Student: The target is an ABM domain-containing protein from Erysipelotrichales: MYIVLVKNKVNQSKKTEYMRDSQLFAEEMKEVAGCKDTYVLTSADYEDVIVNVEVWESKYVYEQYDGHVFLKYKEKLKSNFISNTIETYTL

The starting nanobody, numbered sequentially like the target, is: QVQLQESGGGLVEAGGSLRLSCLGSGLISRFKYMGWFRQAPGKEREFVASINRAGSSTNYADSVKGRFTISRDNAKNTVYLQMSSLKPEDTAVYYCAGFSPNLSDVWGQGTQVTVSS

Co-folded model of the target and the binder:
């Protein structure tokens, strides 16, 4: 399994809106072929950090994904965050 | 830091073809997705086509399916939009863009496509 974490630092005043849009994005991502599961996490240590988690069958499947859900949601998600990072893991 | 530059726009008769090119000043493989968008006067910018980094998966707006083809040549650091069977309603400024979950969106300056009847 291939796990992708996008850690987002969000503006506190936009956090509720960001959480809502992230949940909608995560729900639609669960229907993408090869995306096995998704989570939206709030950081236990930092109030302004929200993590989008995607669980993929493999790195290859993640890399072949056409991005149609990501592109649909990107304006809503990117308009409300300050910065982000990406980390990837194997299971 | 990556800048995108479109070329290949111009005036073409209905039913004709054009090939747009998008050249990056830095590696376009930094973007997980590349895409083409267009904006006609008085309208919102709309999605046309997208391609993943590997070039193995593409996506198209319904209005262009079967007529337009997006492709990429990583050795030339270039993304293409082959447009065929052009219609007057395809008249717009066409923009190339790069996207990634962890990067700011990057947009080109645009190239004008005008389709005459």
């Amino acid at each position: 399994m291939y796990i992708v974490l996008v850690k987002n630092k969000v503006n506190q005043s936009k956090k509720t809106e960001y959480m809502r849009d992230s949940q909608l994005f995560a729900e639609e991502m669960k229907e993408v072929a090869g995306c096995k599961d998704t989570y939206v996490l709030t950081s236990a240590d930092y109030e302004d950090v929200i993590v989008n988690v995607e669980v993929w069958e493999s790195k290859y499947v993640y890399e072949q994904y056409d991005g149609h859900v990501f592109l649909k949601y990107k304006e809503k998600l990117k308009s409300n965050f300050i910065s982000n990072t990406i980390e990837t893991y194997t299971l | 830091q990556v800048q995108l530059q479109e070329s290949g726009g111009g005036l073409v008769e209905a039913g004709g073809s054009l090939r747009l090119s998008c050249l990056g000043s830095g590696l376009i493989s930094r973007f997980k997705y590349m895409g083409w968008f267009r904006q006609a006067p008085g309208k919102e910018r709309e999605f046309v086509a997208s391609i993943n980094r590997a070039g193995s998966s593409t996506n198209y707006a319904d209005s262009v399916k079967g007529r337009f083809t997006i492709s990429r040549d990583n050795a030339k650091n270039t993304v293409y939009l082959q447009m065929s069977s052009l219609k007057p309603e395809d008249t717009a400024v066409y923009y190339c863009a790069g996207f990634s979950p962890n990067l700011s969106d990057v947009w080109g300056q645009g190239t004008q496509v005008t389709v005459s009847s």

Tutor: All structures and binding effects here are computed estimates that only experiments could confirm.

Student: What does asparagine in place of the binder's Leu103 do? This CDR3 leucine hydrogen-bonds to target Lys78 through its backbone.

Tutor: It is predicted to be neutral. The asparagine meets target Phe81 and its backbone bonds to Asn84 instead, apparently an even trade. The starting design remains the parent, the best so far.

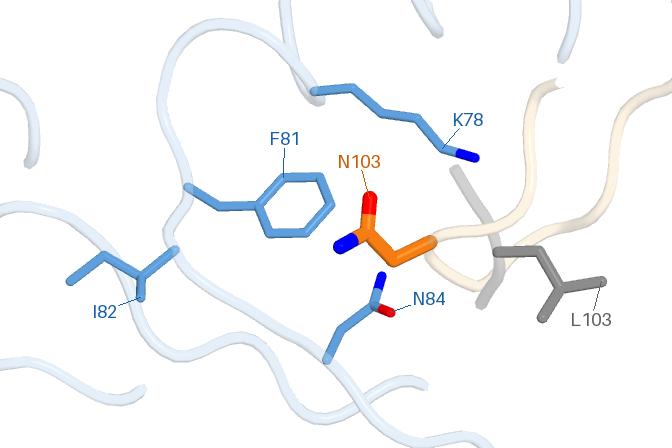
Asparagine in place of Leu103 near target Lys78, Phe81 and Asn84, with the old side chain gray, the new one orange and target residues blue. Dashes in these pictures mark polar contacts in a single prediction; the discussion ignores those that don't recur across predictions.

Student: Next come phenylalanine in place of Lys32, in CDR1, and threonine in place of Pro101, in CDR3. The lysine lies against target Tyr62 and bonds to its backbone; the proline touches Phe70 and makes a backbone bond to Asn84.

Tutor: Predicted affinity falls sharply, and no reliable binding pose emerges. Either substitution could be responsible.

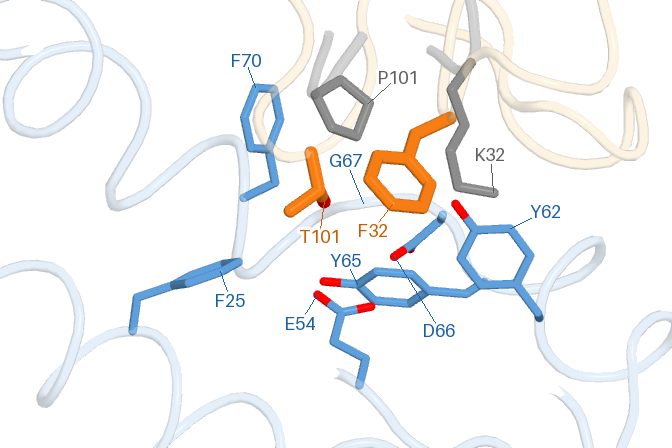
Phenylalanine at 32 and threonine at 101, with target Tyr62 and Phe70.

Student: And methionine in place of Lys32, with glutamine in place of Pro101?

Tutor: This variant is also far inferior by the score, with no trustworthy pose. Both pairs remove lysine's hydrogen-bonding tip and proline's rigidity, so one or both may matter.

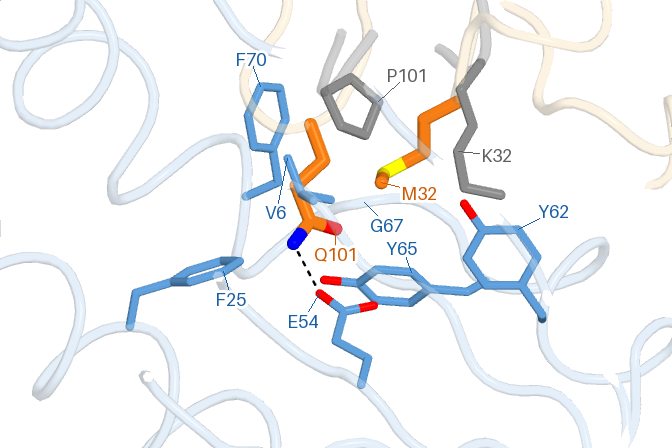
Methionine at 32 and glutamine at 101, with target Tyr62 and Phe70.

Student: In CDR2, Asn52 bonds to the backbone of target Glu63 and Gln64. What about leucine in place of Asn52?

Tutor: That is predicted to be deleterious. Leucine rests against Gln64 but cannot make those bonds, and binder Ser57 loses its own bond there. This exposed backbone probably needs polar partners.

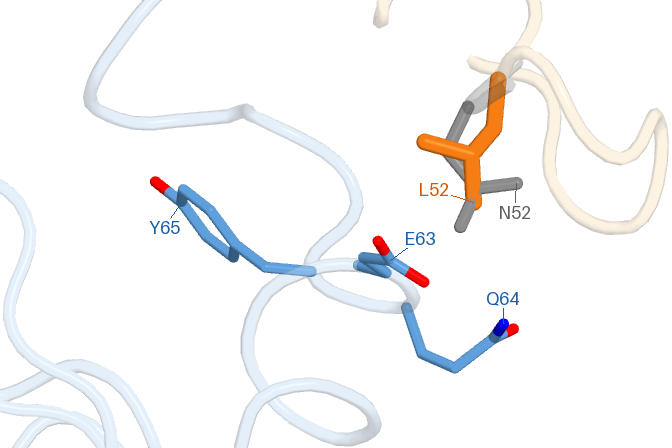
Leucine in place of Asn52, beside target Glu63 and Gln64.

Student: What of phenylalanine in place of Ala54, which grazes target Gln64, plus serine in place of Asp105? That CDR3 aspartate forms salt bridges with Lys74 and Lys78, though it sits near the like-charged Glu75.

Tutor: Predicted affinity falls. The phenylalanine reaches Glu63, while the serine hardly meets either lysine. Losing the salt bridges is a plausible cause, but the substitutions are not separated.

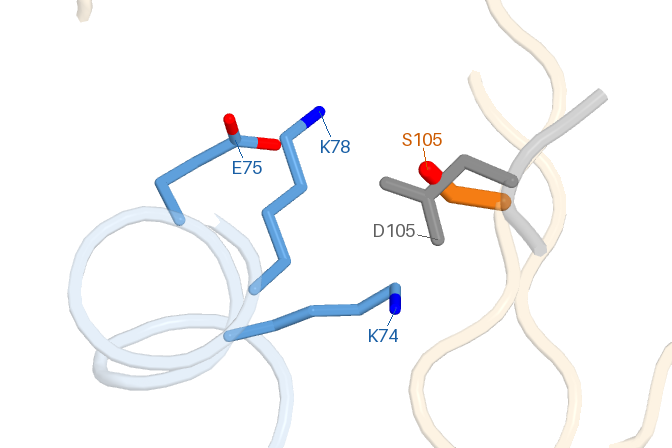
Serine in place of Asp105, near target Lys74, Glu75 and Lys78.

Student: Phe99 in CDR3 presses against target Leu71 and Lys74. How does alanine in place of Phe99 fare?

Tutor: Predicted affinity rises, and this variant becomes the parent. Alanine only brushes Phe70 and Leu71, but binder Tyr33 and framework Phe37 now reach Leu71, and framework Phe47 reaches His68. The target helix seems to settle differently against the nanobody, outweighing losses such as the salt bridge from Asp105 to Lys74.

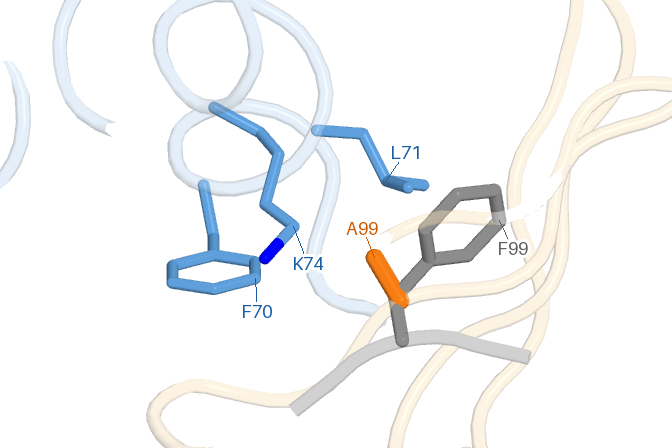
Alanine in place of Phe99, beside target Phe70, Leu71 and Lys74.

Student: Tyr33 in CDR1 now contacts target Tyr65, Asp66, Gly67, Phe70 and Leu71. What about phenylalanine in place of Tyr33?

Tutor: It is predicted to be strongly deleterious. The ring touches all the same residues, so the contacts do not explain so large a drop. The missing hydroxyl may suit the polar loop backbone nearby.

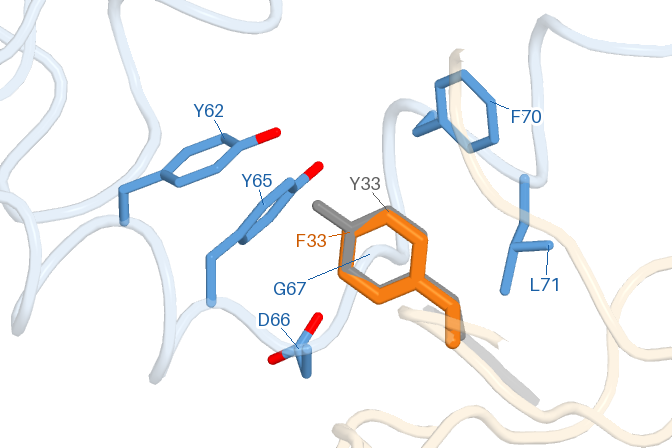
Phenylalanine in place of Tyr33, among target Tyr65, Asp66, Gly67, Phe70 and Leu71.

Student: Consider threonine in place of both Ser56 and Ser104. The first, in CDR2, bonds to target Gln64; the second, in CDR3, has no lasting contact.

Tutor: The score shows little change, so the parent stays. Thr56 keeps the bond, presumably through its own hydroxyl, and Thr104 only skims Lys78.

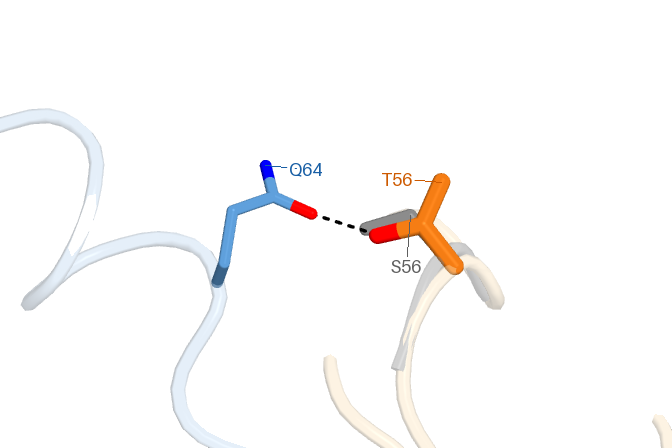
Threonine in place of Ser56, beside target Gln64.

Student: And leucine in place of Tyr33, with its contacts from target Tyr65 to Leu71?

Tutor: Predicted affinity drops steeply, and the complex cannot be placed with confidence. Leucine has neither a flat ring nor a polar group, suggesting that hydrophobicity alone is insufficient here.

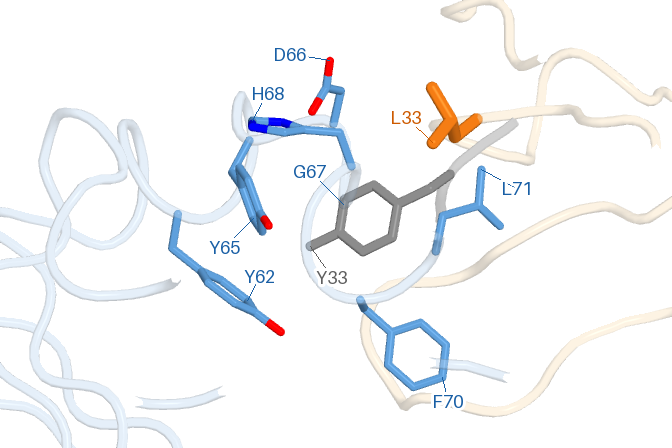
Leucine in place of Tyr33, near target Tyr65, Gly67 and Phe70.

Student: Ala99 lightly touches target Phe70 and Leu71. What happens with aspartate in place of Ala99?

Tutor: The variant is far inferior by the score and has no dependable pose. Burying a charge beside those hydrophobic residues is probably costly, even with lysines nearby.

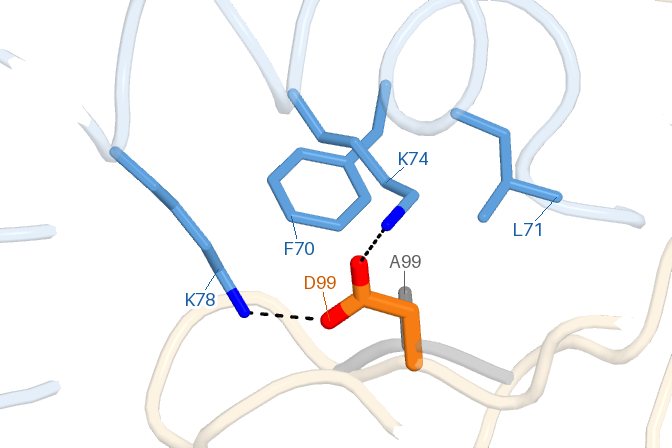
Aspartate in place of Ala99, near target Phe70, Leu71, Lys74 and Lys78.

Student: And tyrosine in place of that same Ala99?

Tutor: It is predicted to be neutral, and alanine stays. Tyrosine lies against target Phe70, Leu71 and Lys74, while binder Tyr33 loses Tyr65 and Leu71, so gains and losses may cancel. The benefit of alanine over phenylalanine therefore cannot be simply a matter of size.

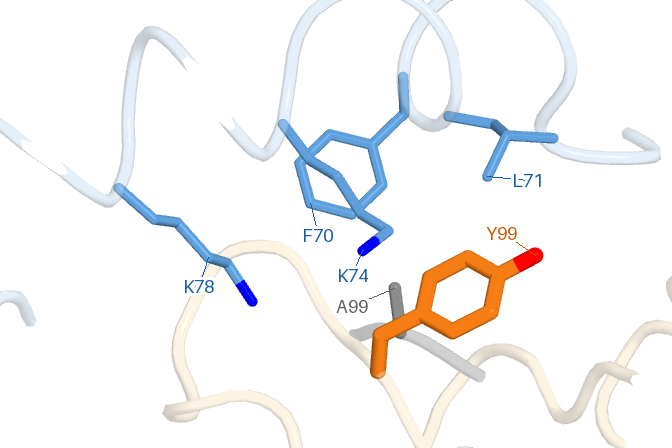
Tyrosine in place of Ala99, beside target Phe70, Leu71 and Lys74.

Student: Next are threonine in place of Ser29, a CDR1 residue without persistent contacts, and aspartate in place of Asn102, which rests on target Ile86 from CDR3.

Tutor: Together they are predicted to be beneficial, and both pass into the new parent. Thr29 still makes no regular contact, Asp102 still meets Ile86, and binder Phe37 gains Lys72. These small shifts leave the gain largely unexplained, and neither substitution can be credited alone.

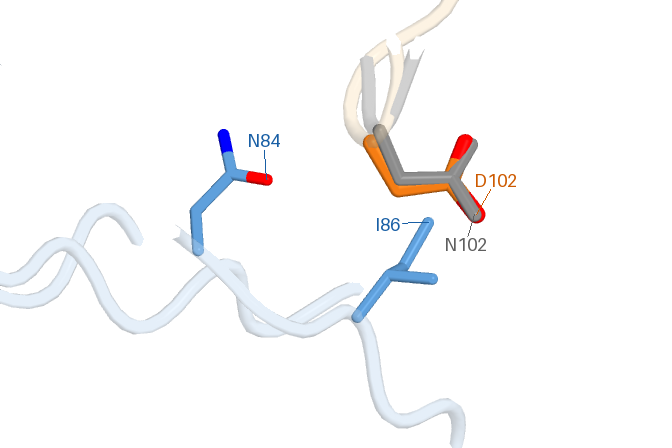
Aspartate in place of Asn102, near target Asn84 and Ile86.

Student: In this parent, Tyr33 still spans target Tyr65, Asp66, Gly67, Phe70 and Leu71. What about threonine in place of Tyr33?

Tutor: Predicted affinity falls a long way. Threonine reaches only Gly67 and Leu71, and binder Phe37 and Phe47 both lose Lys72. A hydroxyl on so short a side chain apparently cannot fill the site.

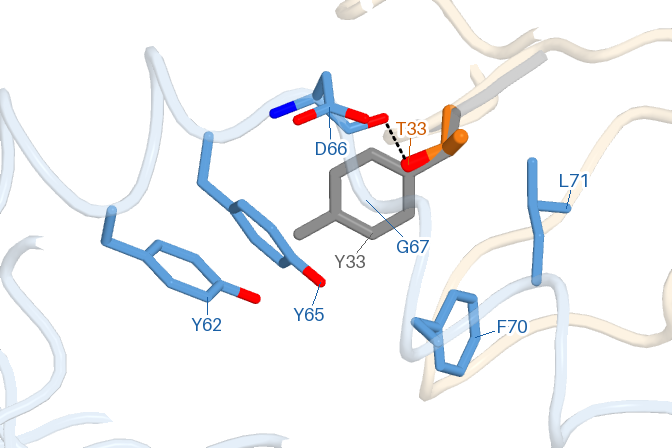
Threonine in place of Tyr33, near target Gly67, Phe70 and Leu71.

Student: The backbone of Ser100 in CDR3 bonds to target Lys74. What does glutamine in place of Ser100 do?

Tutor: It is inferior by the score. The backbone bond survives, while binder Asn59 loses its bond to Asp66. The longer side chain may shift the fit, but the contacts give no clear cause.

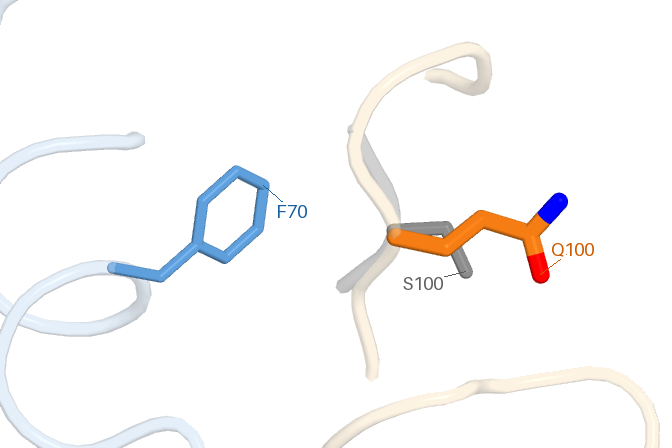
Glutamine in place of Ser100, near target Phe70.

Student: How about histidine in place of Tyr33, at that same loop and helix, with valine in place of Thr58, which grazes target Asp66 from CDR2?

Tutor: The pair is predicted to be deleterious. Histidine keeps tyrosine's contacts and adds bonds to the backbone of Tyr65, Asp66 and Gly67, while valine still only grazes Asp66. However, binder Ser50 and Asn59 lose bonds to Asp66. The drop is milder than with the other replacements for Tyr33, which fits a preference for a polar ring, though valine's share is unknown.

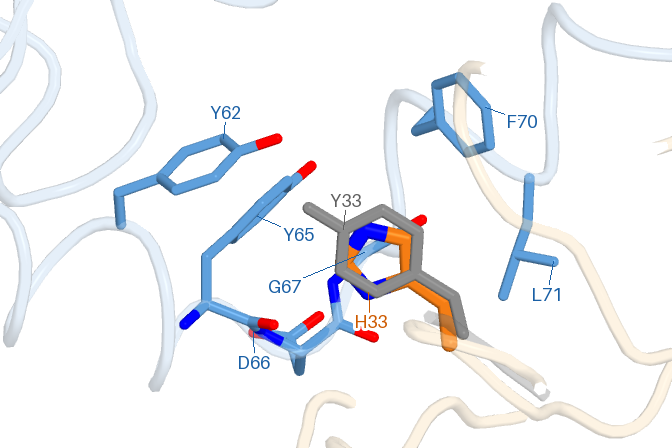
Histidine in place of Tyr33, among target Tyr65, Asp66, Gly67, Phe70 and Leu71.

Student: What about threonine in place of Ser56 alone, where serine bonds to target Gln64?

Tutor: Predicted affinity holds steady, and the parent is kept. The bond persists, and the extra methyl group seems to matter little.

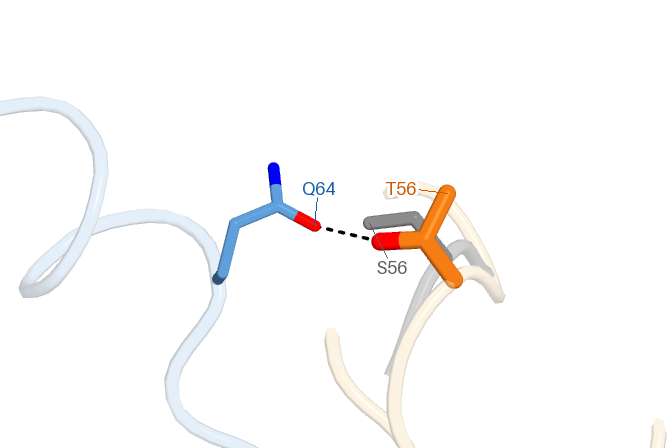
Threonine in place of Ser56, with target Gln64.

Student: And tyrosine in place of Ser56, facing the same Gln64?

Tutor: Predicted affinity falls. The bond disappears and tyrosine makes only glancing contact, probably because its hydroxyl sits too far out.

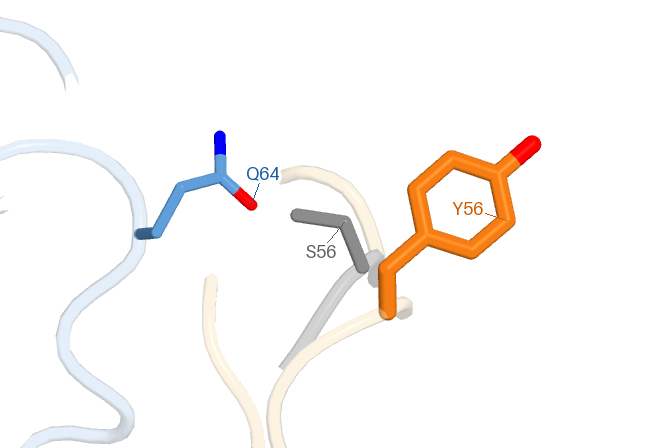
Tyrosine in place of Ser56, near target Gln64.

Student: Which design is best overall?

Tutor: The parent carrying Thr29, Ala99 and Asp102. It is far superior to the start by the score, although its modelled interface is only moderately confident. Its sequence is: QVQLQESGGGLVEAGGSLRLSCLGSGLITRFKYMGWFRQAPGKEREFVASINRAGSSTNYADSVKGRFTISRDNAKNTVYLQMSSLKPEDTAVYYCAGASPDLSDVWGQGTQVTVSS

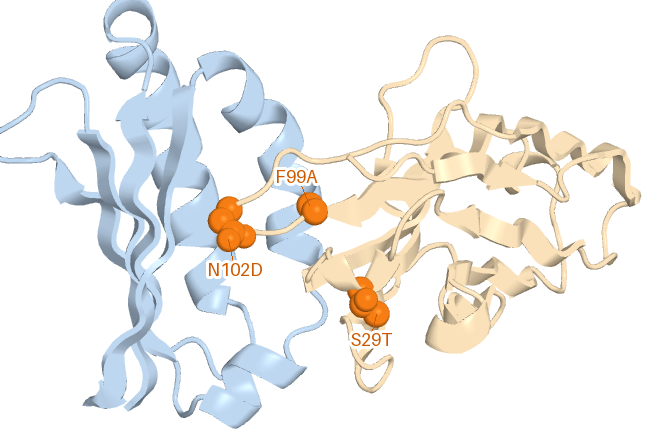
The final complex, with the target pale blue, the binder pale orange and the side chains that differ from the start as orange spheres.

Student: So what does this target want from a binder?

Tutor: The predictions favor tyrosine at binder position 33, a large ring with a polar tip covering the target's Tyr65 to Gly67 loop, Phe70 and Leu71. Around target Gln64 and Asp66 they favor small hydrogen-bonding side chains: Asn52 and serine or threonine at 56, supported by Ser50, Ser57 and Asn59.

Along the target helix, alanine or tyrosine suits binder position 99. In the final model, framework Phe37 and Phe47 cover target His68, Leu71 and Lys72, and Arg45 pairs with Glu75. The CDR3 backbone bonds to Lys74 and Asn84, with serine preferred to glutamine at 100.

Binder Lys32, Pro101 and Asp105, which pairs with target Lys78, look worth keeping, though each is only changed alongside another residue. The predictions argue against a nonpolar or short side chain at 33, aspartate at 99, and replacements at 52 or 56 that give up their hydrogen bonds.